# Shaping a minibinder against a MerR family regulator

The target is a MerR family transcriptional regulator from Bacteroidota, possibly a single domain of the full protein. Its binding site is mostly helical, with a hydrophobic patch rich in leucine and methionine and charged side chains around the edges.

Target sequence: METDQLIAADKFCTYYNVEYTFVESLEEIGLLETIFVKETQFIHIPELHKIERMLRLHDDLAINAEGIGAVHTLLDQMELMKLEIINLKNKLRFYEERH

Starting minibinder, 88 residues: MSKDQKKVKKFFKILAEDIKDPEIKKDYERSIKLVDKLFKKLKGDKKAEEFLGNPGGMIILAAFFLLGDEDDDDKYVDKLVDYFQKLN

Predicted complex (target, then binder):
């Protein structure tokens, strides 16, 4: 595992101006995975993209971590459903044009 | 503009900025305009406005805007007004 893909959790909290308890809450609900190296907690940098939307919702709209979990899960599912609806509409349009 | 209307618009602006898929991004950007029309017609219905300003209301609205099948903005807003007023 390459350590240049890690950020210390305390530096993450300083950079994004969040409390460490928010990181713990996201980890508790399964939205964030961390690792420990010599008793220091680290976040994998590619995970940062996943959580930046959640940080903005938390900071800008005052949604707590549990609410963020629900919002994130439901939005992901609805966006996937929209993409499948588009796919099915394209297949139906193709059938109607040939039939 | 009410406090709740500002919150709902901010929610969709964040979603639009985060999404890369052009069709979903287009839906979220259209949603910002529809929120203005919706709140204009809901003006004075404080329970409906407050509900939409909560995360549950914002998610329900996102489901309508992503998964709904109505291209006429005014007709769609009328359907949504009817729905949210019946919840009260």
């Amino acid at each position: 595992m390459e350590t240049d893909q890690l950020i210390a959790a305390d530096k993450f909290c300083t950079y994004y101006n969040v409390e460490y308890t928010f990181v713990e809450s996201l980890e508790e609900i399964g939205l964030l995975e961390t690792i420990f190296v010599k008793e220091t907690q680290f976040i994998h940098i590619p995970e940062l993209h996943k959580i930046e939307r959640m940080l903005r919702l938390h900071d800008d709209l005052a949604i707590n971590a549990e609410g963020i979990g629900a919002v994130h899960t439901l939005l992901d599912q609805m966006e996937l459903m929209k993409l499948e609806i588009i796919n099915l509409k394209n297949k139906l349009r193709f059938y109607e044009e040939r039939h | 503009m009410s406090k709740d209307q500002k919150k709902v618009k901010k929610f969709f602006k964040i979603l639009a900025e985060d999404i890369k898929d052009p069709e979903i991004k287009k839906d979220y950007e259209r949603s910002i305009k529809l929120v203005d029309k919706l709140f204009k017609k809901l003006k004075g219905d404080k329970k409906a406005e407050e509900f939409l300003g909560n995360p549950g209301g914002m998610i329900i609205l996102a489901a309508f805007f992503l998964l709904g099948d109505e291209d006429d903005d005014d007709k769609y807003v009328d359907k949504l007004v009817d729905y949210f007023q019946k919840l009260n």

Nothing here is measured in the laboratory: both the structures and the effects on binding are computed. Each mutant carries one or more replacements in the binder and is compared with the working design, the best one so far.

## The hydrophobic patch and its edges

Met58Ile changes a residue in binder helix 4 that rests against target Leu61. The mutant is predicted to bind more weakly, so methionine stays. No reliable bound arrangement emerges, but a shorter, branched side chain may struggle to reach Leu61.

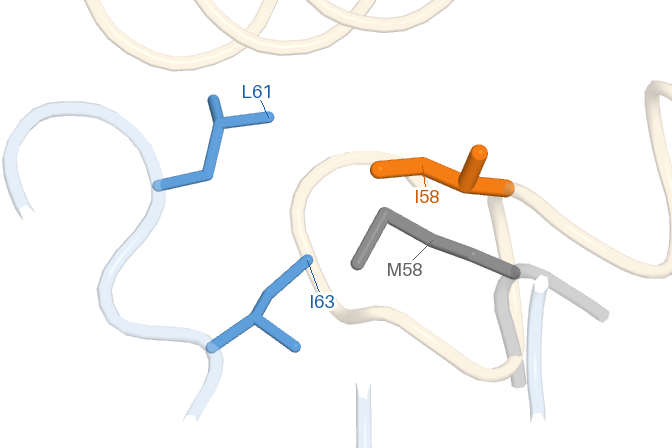
Met58Ile beside target Leu61 and Ile63, with the old side chain in gray, the new one in orange and target residues in blue. Each close-up shows one of several predicted models, with close polar atoms joined by dashes; the description keeps to bonds found in a majority of the models.

Glu17Asp/Ile59Leu alters two helices. In helix 1, Glu17 forms a salt bridge with target Arg56; in helix 4, Ile59 touches target Val71, Leu74, Leu75 and Met78. The pair comes out ahead in the prediction and becomes the working design. Asp17 keeps the bridge, and Leu59 keeps those neighbors except Met78. Elsewhere, the binder gains contacts with target Lys82 and Leu83, while its Lys10 loses a bridge to target Asp60 and its Phe11 leaves target Val71. This mutant alone cannot show which replacement helps.

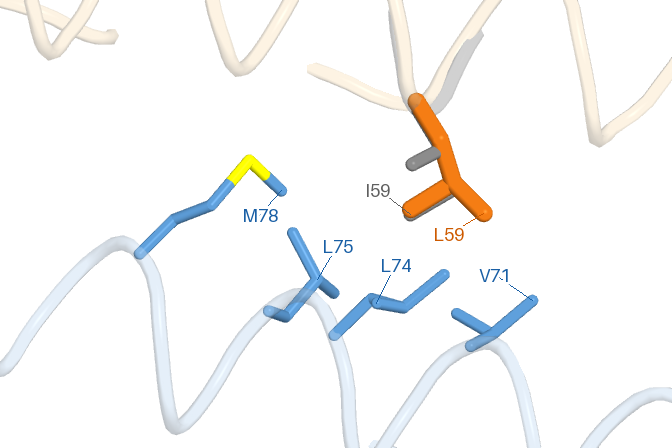
Ile59Leu with target Val71, Leu74, Leu75 and Met78.

Lys10Tyr puts an aromatic ring in helix 1, where lysine lies against target Asp60 and Leu61. The result is expected to be a much weaker binder and is dropped. The complex cannot be modelled with confidence; plausibly, a flexible, positive side chain suits this acidic edge better than a bulky ring.

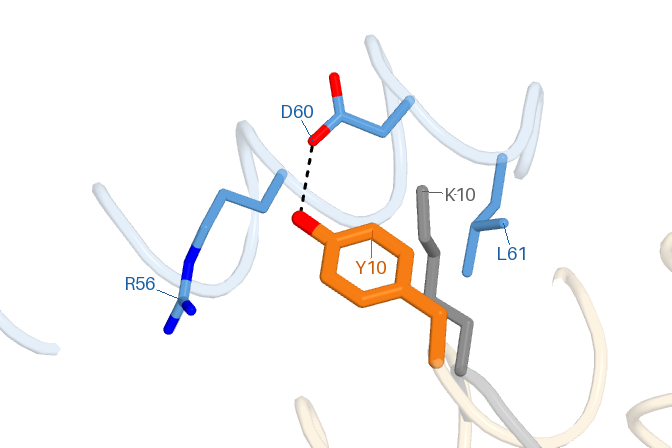
Lys10Tyr with target Arg56, Asp60 and Leu61.

Lys20Pro replaces a residue in the loop after helix 1 that has no consistent target contact. This mutant is predicted to bind more tightly and is carried forward. Pro20 meets target His49, binder Asp18 switches its salt bridge from target Arg53 to Arg56, and binder Lys10 regains its bridge to target Asp60. Proline restricts the backbone, so it may hold the loop in a useful shape.

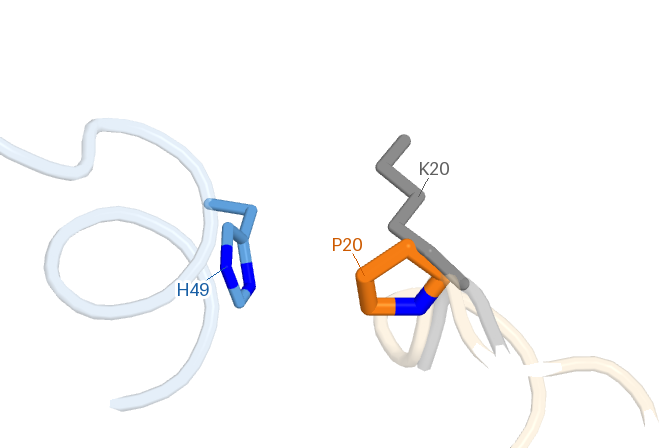
Lys20Pro beside target His49.

## Helix 4 and the target's methionines

Leu66Arg introduces a charge in helix 4, where leucine contacts target Met78 and Glu79 and makes a backbone hydrogen bond to target Lys82. It comes out far behind in the prediction and is discarded. There is no dependable model of its contacts, but pressing a charge against methionine probably costs more than nearby Glu79 can repay.

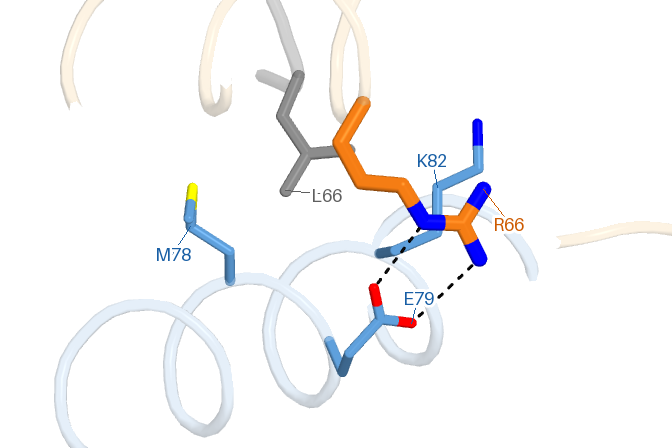
Leu66Arg with target Met78, Glu79 and Lys82.

Next door, Leu67Ser shrinks a side chain that leans on target Met81 and Lys82. Predicted binding is much weaker, and leucine remains. The binder's placement becomes uncertain, perhaps because small, polar serine cannot cover the methionine and the hydrocarbon stem of the lysine.

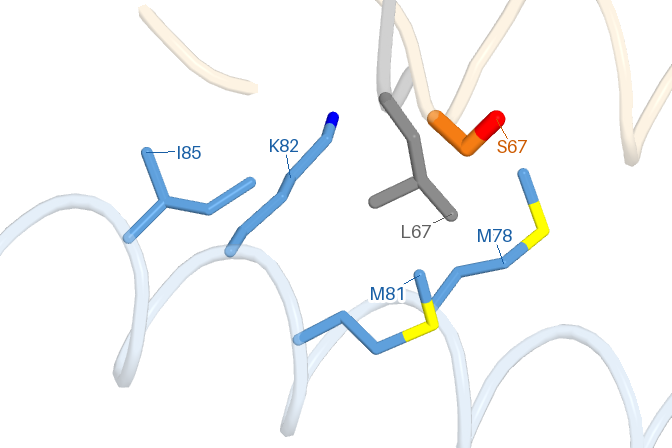
Leu67Ser with target Met78, Met81, Lys82 and Ile85.

Leu66Ile exchanges the leucine against target Met78 and Glu79 for its isomer. The mutant is expected to be a far weaker binder and is set aside. Ile66 retains the backbone hydrogen bond and touches target Met78 and Lys82, but no longer Glu79. That small shift hardly explains so large an effect, though branching close to the backbone may fit this helix poorly.

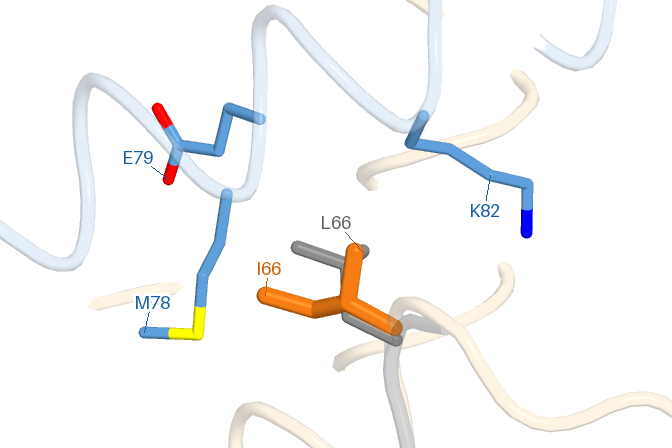
Leu66Ile with target Met78, Glu79 and Lys82.

## The arginine edge and the neighboring leucines

Ile19Glu places an acid in the binder loop, where isoleucine only grazes target Arg53 and Glu79. It is predicted to bind more tightly and joins the working design. Glu19 forms a salt bridge with Arg53, which appears to outweigh the cost of sitting near the negative Glu79. Binder Ile24 also picks up a contact with target Lys82.

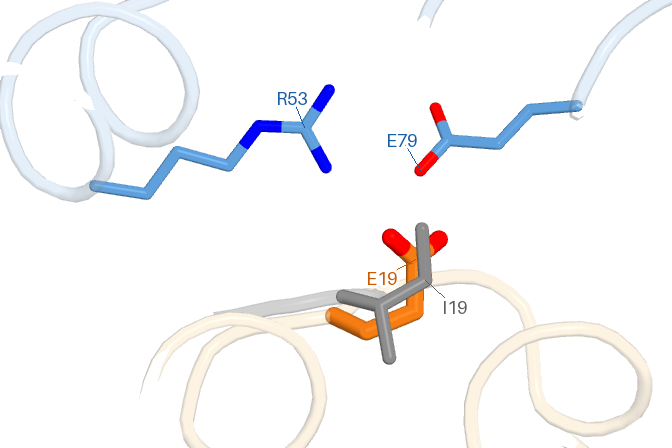
Ile19Glu with target Arg53 and Glu79.

Phe11Tyr/Asp18Glu enlarges two side chains. Phe11, in helix 1, nestles among target Leu57, Leu61 and Leu75, while the loop's Asp18 pairs with target Arg56 close to Glu52. The mutant falls far behind in the prediction, and neither replacement is kept. Tyr11 loses Leu75 and binder Met58 loses Leu61, whereas Glu18 preserves the salt bridge. A hydroxyl among leucines is a plausible cause, although the two effects cannot be separated.

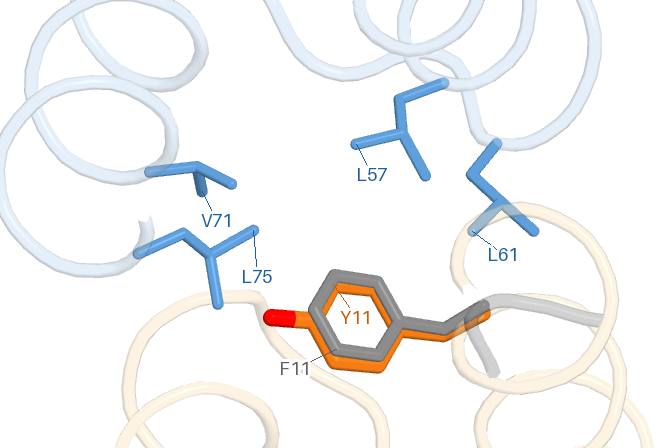
Phe11Tyr with target Leu57, Leu61, Val71 and Leu75.

Pro55Val changes the helix 4 residue that touches Ile63 in a target loop. Weaker binding is predicted, so proline stays. Val55 still reaches Ile63, but binder Asp17 loses its salt bridge, binder Met58 leaves target Leu61, and binder Arg30 approaches the like-charged target Lys82. Some hydrophobic contacts are gained, yet proline may better preserve the alignment of the whole interface.

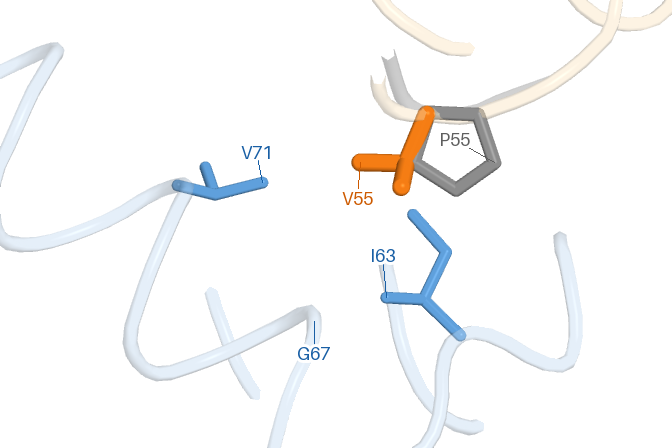
Pro55Val with target Ile63, Gly67 and Val71.

Asp17Asn/Asp18Asn neutralizes both binder acids that pair with target Arg56. This version comes out behind in the prediction and is not retained. Asn17 has no lasting contact, Asn18 rests on target Glu52 and Arg53, and binder Glu19 loses its own bridge to Arg53. Since asparagine is about the size of aspartate, lost charge is the likely reason.

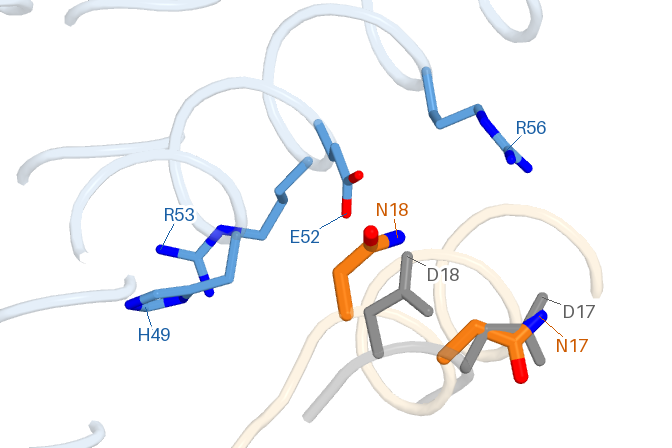
Asp17Asn/Asp18Asn with target His49, Glu52, Arg53 and Arg56.

## Across the hydrophobic face

Leu59Ile restores the starting residue where leucine contacts target Val71, Leu74 and Leu75. Predicted binding is essentially unchanged, and the working design keeps leucine. Ile59 and binder Leu67 both gain contact with target Met78, to no evident benefit. This hints that Glu17Asp drives the earlier paired gain, although the binder's loop has changed since then.

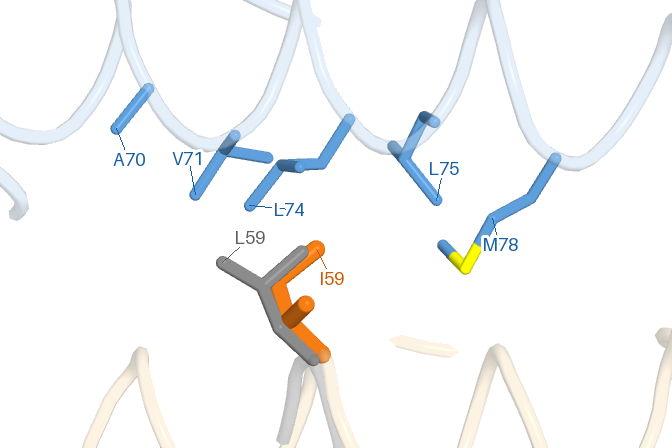
Leu59Ile with target Ala70, Val71, Leu74, Leu75 and Met78.

Phe11Leu/Asp17Tyr replaces both the ring lying among target Leu57, Leu61 and Leu75 and an acid paired with target Arg56. A much weaker binder is expected, and both replacements are dropped. No trustworthy complex is available to interpret. Less hydrophobic bulk, a missing salt bridge or both could be responsible.

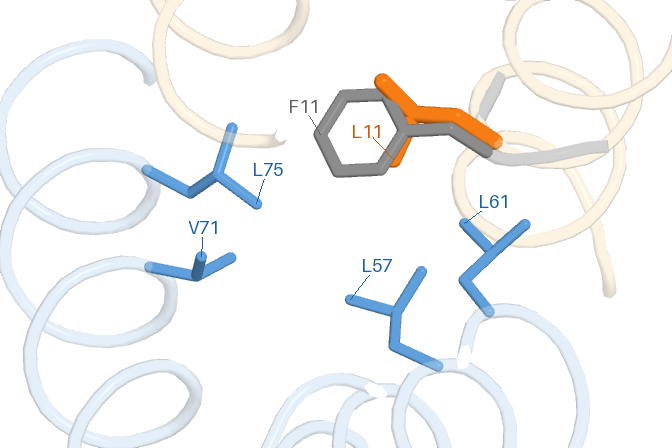
Phe11Leu with target Leu57, Leu61, Val71 and Leu75.

Leu67Tyr puts a larger side chain where leucine meets target Met81 and Lys82. It is predicted to bind far more weakly and is rejected. Tyr67 keeps both neighbors, adds target Met78 and Ile85, and hydrogen bonds to the Met78 backbone, while binder Met58 loses target Leu61. The local contacts do not explain the decline; the ring may nudge the helix away from its best fit.

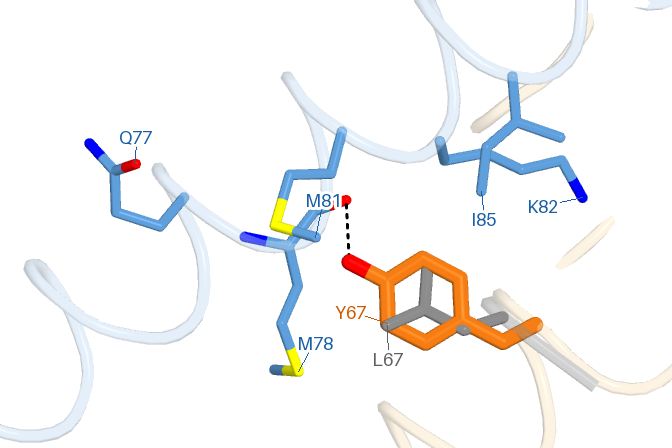
Leu67Tyr with target Gln77, Met78, Met81, Lys82 and Ile85.

Pro20Lys/Leu67Ala removes the loop proline beside target His49 and trims the leucine on target Met81 and Lys82. The prediction puts it far behind, leaving the working design as it is. Lys20 still touches His49, but Ala67 makes no stable contact. Lost packing and a looser loop could both contribute, in line with the single replacements at these positions.

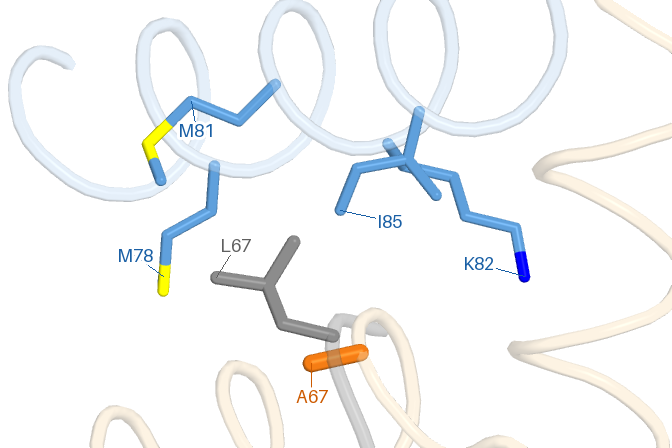
Leu67Ala with target Met78, Met81, Lys82 and Ile85.

Leu59Val shortens the side chain facing target Val71, Leu74 and Leu75. The mutant comes out about level in the prediction, so leucine is retained. Val59 holds on to Val71 and Leu74 but gives up Leu75, suggesting that hydrophobic character matters more here than exact shape.

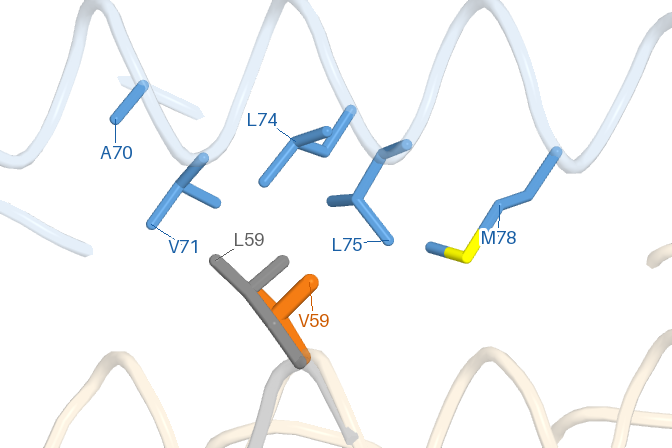
Leu59Val with target Ala70, Val71, Leu74, Leu75 and Met78.

## The interface as a whole

The best design carries Glu17Asp/Ile19Glu/Lys20Pro/Ile59Leu. It is predicted to bind much more tightly than the starting minibinder, and its interface is modelled with confidence.

Final sequence: MSKDQKKVKKFFKILADDEPDPEIKKDYERSIKLVDKLFKKLKGDKKAEEFLGNPGGMLILAAFFLLGDEDDDDKYVDKLVDYFQKLN

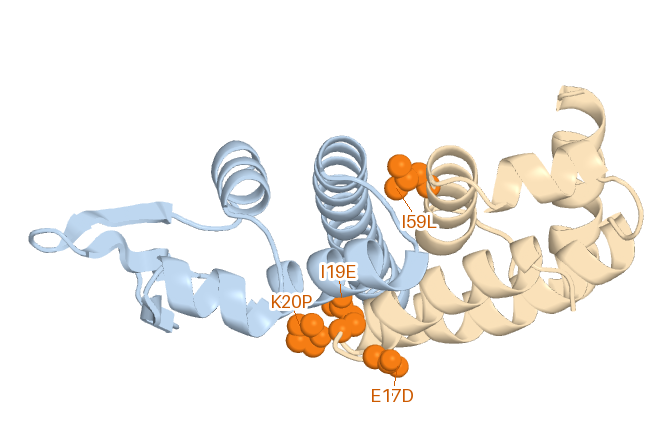
The final complex, with the target in pale blue, the binder in pale orange and side chains that differ from the start as orange spheres.

The predictions favor a binder that covers the target's hydrophobic face with closely fitting nonpolar side chains. That means phenylalanine at binder position 11 against target Leu57, Leu61 and Leu75, methionine at 58 against Leu61, and proline at 55 against Ile63. Leucines are favored at binder positions 66 and 67, over target Met78 and Met81. Position 59 is more forgiving, accepting leucine, isoleucine or valine.

At the edge, the predictions favor acids at binder positions 17 to 19, facing target Arg56 and Arg53, followed by proline at 20. They argue against neutralizing the aspartate pair, putting tyrosine in place of binder Lys10, or altering the size, branching or polarity of binder Leu66 and Leu67, even when the replacement makes more contacts.